The starting design was an antibody Fv modelled against an SH3b domain-containing protein from Rhodobacterales, with CDR-H3 and CDR-L2 lying against the target's strands.

Target (possibly one domain of the protein): MNLFSQYLVLLGGLAVAALAPADAQAQAAEPWEAACIMRHLDPNGDGFLSIRSGPGSNHPEILRVRNGDSMPIDTRKCQGKWCFAESISKNGQRLNQTGWFHTGWCEMIP

Starting design: VH: EVQLQQSGAELVRPGALVKLSCKASGFTSDKQRFHWVKQRPEQGLELIGWIDEKTGQTIYDPKFQDKASITADTSSNTAYLQLSSLTSEDTAVYYCARTQTFRRMYWGQGTTLTVSS VL: DIKMTQSPSSMSASLGESVTITCKASRDIGFRLSWYQQKPWKSPKTLIYYFLFPSDGVPSRFSGSGSGQDYSLTISSLESDDTATYYCLQYRGRPYTFGSGTKLELK

Numbering runs sequentially along each chain, and antibody residues are labelled heavy or light. Heavy Phe102 rested against target Glu33, Pro72, Ile73 and Asp74, while light Tyr50, Leu52 and Phe53 covered an adjoining patch around target Ala35 and Ile37. Heavy Arg33 and Arg103 formed salt bridges with target Glu30, as did light Asp56 with target Arg94. All structures and effects on binding were computed, not measured.

## Light F53I and P54H

According to the structural model, light F53I with P54H greatly decreased binding relative to the starting design, which remained the baseline. In CDR-L2, light Phe53 had covered target Ala35, Ser70, Met71, Pro72 and Ser89, and light Pro54 had leaned on target Gln93 and Arg94. The mutant could not be placed reliably. Losing a flat ring, proline's rigidity or both may have been responsible.

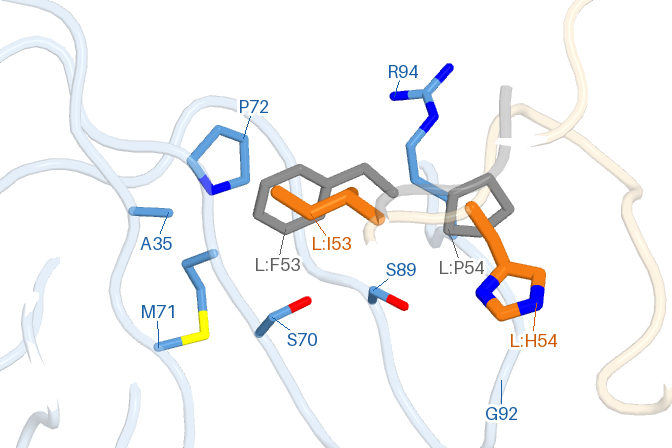
Light F53I and P54H near target Ala35, Pro72 and Arg94, with old side chains gray, new ones orange and target residues blue. Throughout, dashed lines are the polar contacts of just the one model drawn; the description keeps to bonds found in a majority of the models.

## Light R92V

Predicted affinity following light R92V increased over the baseline, and the mutation was kept. In CDR-L3, the arginine had only grazed target Ala28, and valine similarly brushed target Gln25 and Ala28. However, light Arg94 gained a hydrogen bond to the backbone of target Gln27. Removing a long, charged side chain with no partner may have let the loops settle together.

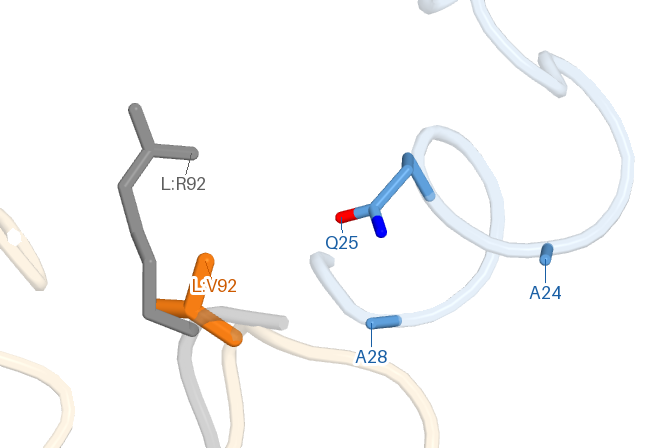
Light R92V beside target Ala24, Gln25 and Ala28.

## Light R32K and L52Y

Light R32K with L52Y seemed to leave predicted affinity far lower, and neither was kept. Light Arg32, in CDR-L1, had hydrogen-bonded to the target backbone at Glu33 and Pro110, whereas lysine formed a salt bridge with target Glu33. Light Tyr52 met target Ile37 as leucine had, but the antibody shifted and lost hydrogen bonds elsewhere. Lysine perhaps could not reproduce the span of arginine's forked tip, although the bulkier tyrosine could also have been at fault.

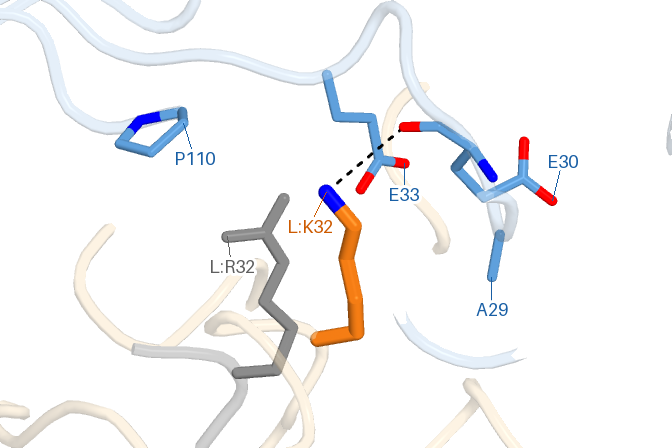
Light R32K near target Glu30, Glu33 and Pro110.

## Heavy R103V

According to the prediction, the heavy R103V mutant bound better than the baseline, which it replaced. This CDR-H3 arginine had made a salt bridge with target Glu30 and a hydrogen bond to the backbone of target Ala28. Valine merely skimmed target Glu33, while light Phe31 gained contact with target Pro110. The contacts did not readily explain the gain, though holding a flexible, charged side chain in place may have cost more than its bonds returned.

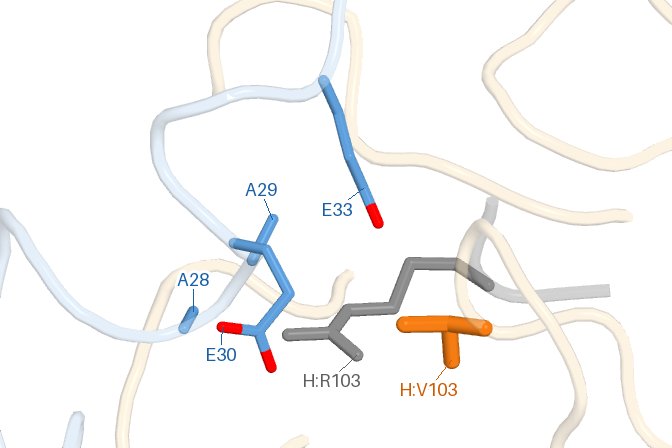
Heavy R103V beside target Ala28, Glu30 and Glu33.

## Heavy F102M and light V92T

In the structural model, heavy F102M with light V92T decreased binding, so the baseline stood. Methionine still lay against target Glu33 and Pro72, but lacked the phenylalanine's contact with target Ile73 and its backbone hydrogen bond to target Glu33. Light Thr92 only brushed the target loop around Gln27, where valine had by now no lasting contact. The missing ring was a plausible cause, but the pair could not be separated.

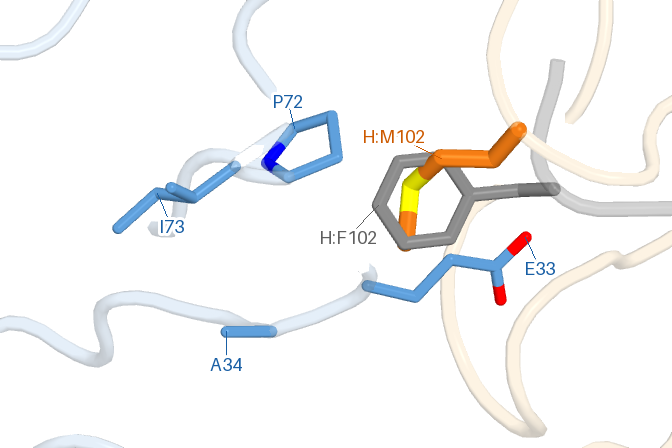
Heavy F102M near target Glu33, Pro72 and Ile73.

## Heavy V103G and light V92Y

Computed affinity following heavy V103G with light V92Y rose, and this mutant became the baseline. Unlike valine, light Tyr92 lay along target Ala26, Gln27 and Ala28 and hydrogen-bonded to the backbone of target Ala26. A broad ring with a polar tip suits a stretch where small side chains leave the backbone accessible. Heavy Gly103, like the valine before it, hardly reached target Glu33, while heavy Phe102 gained contact with target Glu86. Tyrosine offered the more visible explanation, but glycine's flexibility might also have helped.

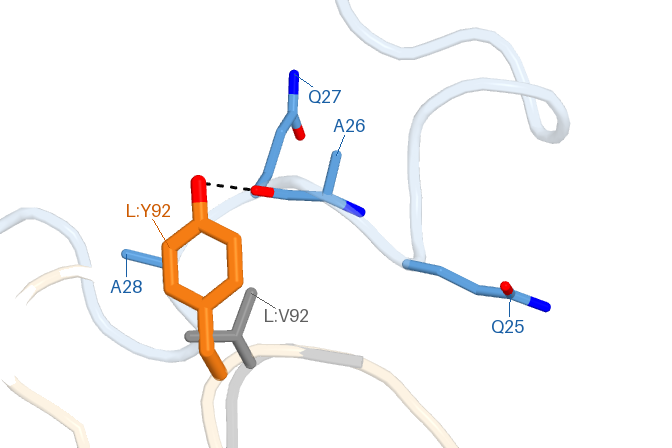
Light V92Y alongside target Gln25 through Ala28.

## Light F53L

Light F53L appeared to leave predicted affinity about where it was, and phenylalanine stayed. Leucine retained contact with target Pro72 but not with target Ala35, Ser70 or Met71. This suggested that hydrophobic contact with the proline mattered more than the ring's full reach.

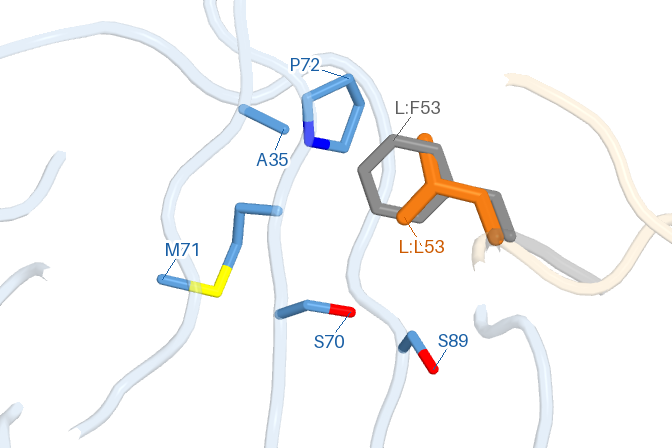
Light F53L near target Ala35, Ser70, Met71 and Pro72.

## Light R32S and Y96L

The mutant with light R32S and Y96L was predicted to bind far worse than the baseline and was dropped. Serine lost the arginine's hydrogen bonds to the backbone of target Glu33 and Pro110, and only grazed target Ile109. The antibody shifted, and heavy Lys31 lost a salt bridge with target Glu30. Neither residue at light position 96 steadily touched the target. Suspicion therefore fell again on the loss of light Arg32, although light Tyr96 may have supported the loops indirectly.

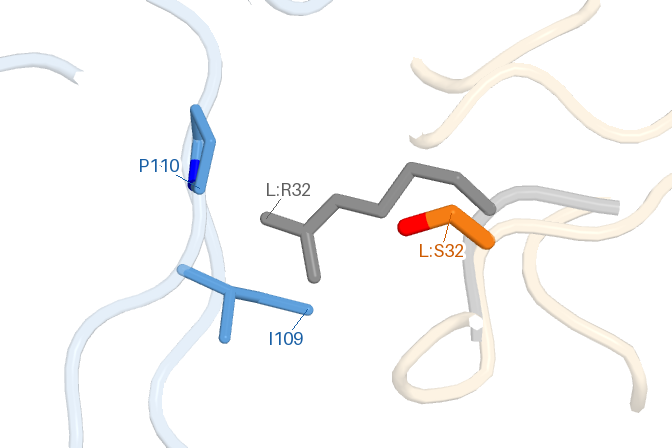
Light R32S near target Ile109 and Pro110, with the old binder laid onto the new pose.

## Heavy F102N

According to the model, heavy F102N sharply decreased binding, and it was not kept. Asparagine touched and hydrogen-bonded to target Glu33 but gave up the ring's contacts with target Pro72, Ile73 and Glu86. New polar contacts from light Arg32 and Tyr92 did not compensate. A small amide was probably a poor match for this partly hydrophobic strand surface.

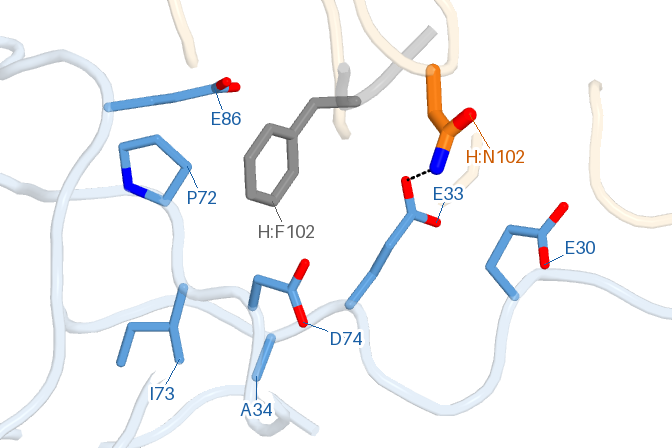
Heavy F102N near target Glu33, Pro72, Ile73 and Glu86.

## Light S55T

Modelled affinity following light S55T fell below the baseline, so serine stayed. Both side chains at this CDR-L2 position only skimmed target Arg94. Elsewhere, heavy Arg104 lost its packing against target Arg94, and light Phe53 gained contact with target Ser89. The extra methyl group may have nudged the loop, but the local contacts gave no clear reason.

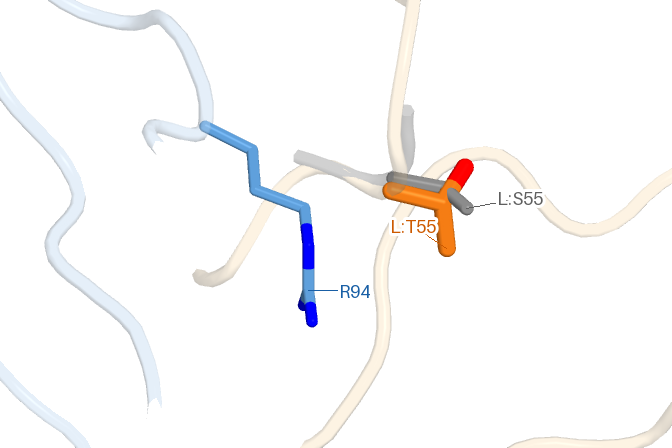
Light S55T beside target Arg94.

## Heavy F102W

Heavy F102W seemed to leave expected affinity about the same, and the baseline was unchanged. Tryptophan preserved the phenylalanine's contacts, reached target Asp74 and hydrogen-bonded to the backbone of target Ala34, while heavy Thr101 lost its hydrogen bond to target Glu86. The site apparently accepted a larger aromatic ring without rewarding it.

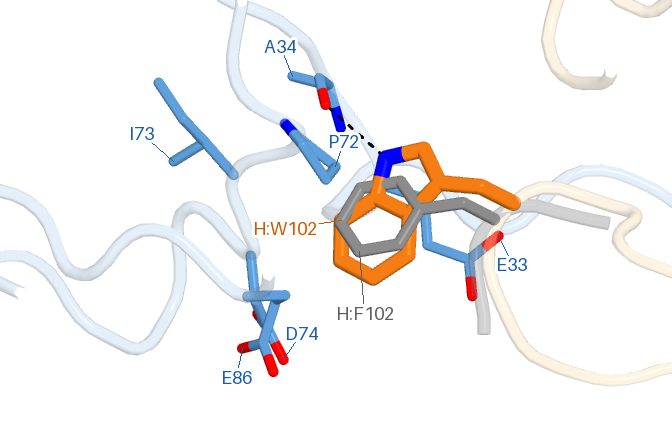
Heavy F102W near target Glu33, Ala34, Pro72 and Asp74.

## Heavy F102V and R104T

According to the prediction, the mutant with heavy F102V and R104T bound worse than the baseline, and both mutations were discarded. Valine scarcely reached target Glu33 and Glu86 and lost target Pro72 and Ile73. Threonine removed a positive charge close to target Arg94, but also the packing against it. Any relief from repulsion was probably outweighed by the surface that the shorter side chains left uncovered.

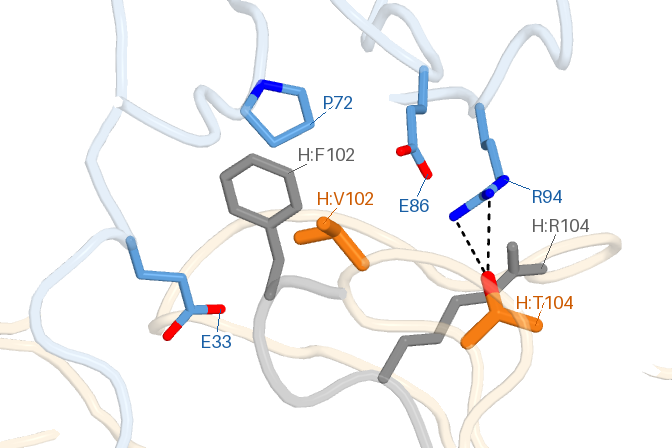
Heavy F102V and R104T near target Glu33, Pro72, Glu86 and Arg94, with the old binder laid onto the new pose.

## Light P54L

In the structural model, light P54L decreased binding, so proline stayed. Leucine kept contact with target Arg94 and added a backbone hydrogen bond to it, but let go of target Gln93. CDR-H3 contacts changed too: heavy Thr101 and Phe102 lost target Glu86, which instead formed a salt bridge with heavy Arg104. Proline's constrained backbone may have helped keep both loops seated.

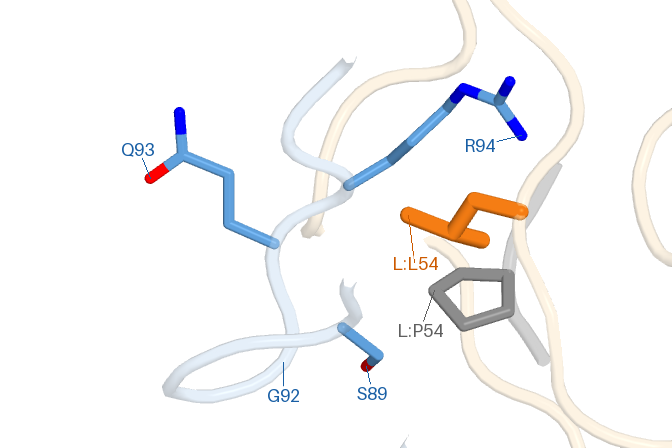
Light P54L near target Gly92, Gln93 and Arg94.

## Heavy F102L

Predicted affinity following heavy F102L dropped far below the baseline, and the mutation was rejected. Leucine touched target Glu33 and Pro72 but missed target Ile73 and Glu86, and the backbone hydrogen bond to target Glu33 now came from heavy Gly103. Hydrophobicity alone seemed insufficient here, since only the aromatic side chains had reached target Ile73.

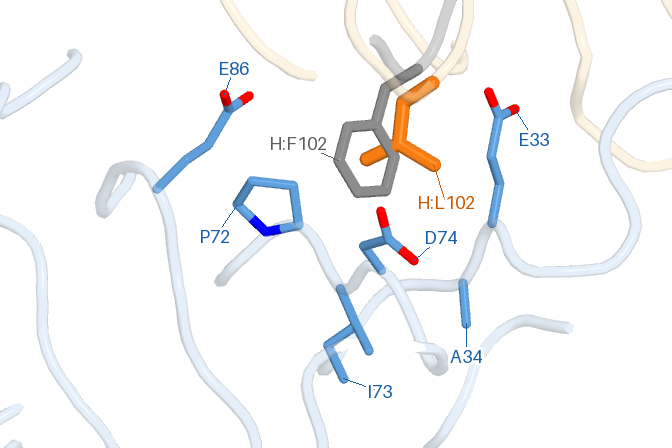
Heavy F102L near target Glu33, Pro72, Ile73 and Glu86.

## Light L52I

Light L52I appeared to leave computed affinity essentially where it was, and leucine was retained. Both isomers rested against target Ile37, suggesting that this hydrophobic contact was insensitive to where the side chain branched.

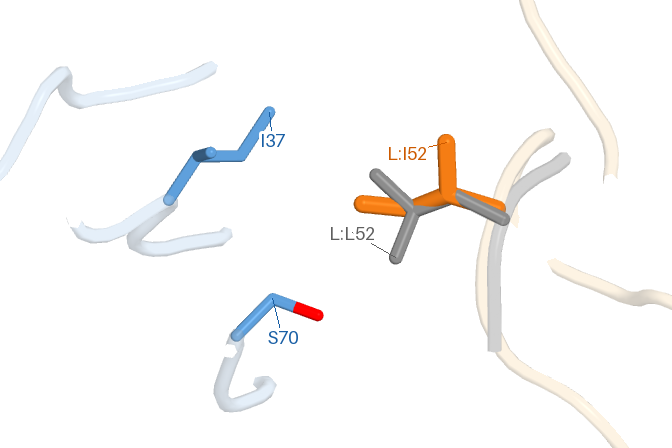
Light L52I beside target Ile37 and Ser70.

## What the predictions favored

The best design was the mutant from the heavy V103G and light V92Y step. It differed from the start by heavy R103G and light R92Y and was predicted to bind far better, with a confidently modelled interface.

Final design: VH: EVQLQQSGAELVRPGALVKLSCKASGFTSDKQRFHWVKQRPEQGLELIGWIDEKTGQTIYDPKFQDKASITADTSSNTAYLQLSSLTSEDTAVYYCARTQTFGRMYWGQGTTLTVSS VL: DIKMTQSPSSMSASLGESVTITCKASRDIGFRLSWYQQKPWKSPKTLIYYFLFPSDGVPSRFSGSGSGQDYSLTISSLESDDTATYYCLQYYGRPYTFGSGTKLELK

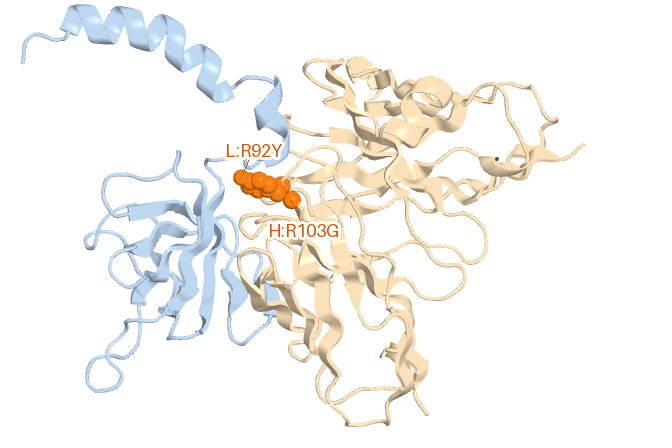
The final complex, with the target pale blue, the binder pale orange and side chains that differ from the start as orange spheres.

The predictions favored an aromatic residue at heavy position 102, either phenylalanine or tryptophan, against target Glu33, Pro72 and Ile73. Beside it, they preferred a small, uncharged residue at heavy position 103, even at the price of a salt bridge. They also favored designs with light Tyr92 along target Ala26 to Ala28 and light Arg32 bridging the target backbone at Glu33 and Pro110, although neither residue was tested in isolation.

In CDR-L2, light positions 52 and 53 supplied hydrophobic contact with target Ile37 and Pro72 and tolerated isoleucine and leucine, respectively, while light Pro54 and Ser55 were best left alone near target Arg94. The changes to avoid, on these predictions, were a nonaromatic residue at heavy position 102, added bulk at light positions 54 and 55 and, less certainly, replacement of light Arg32.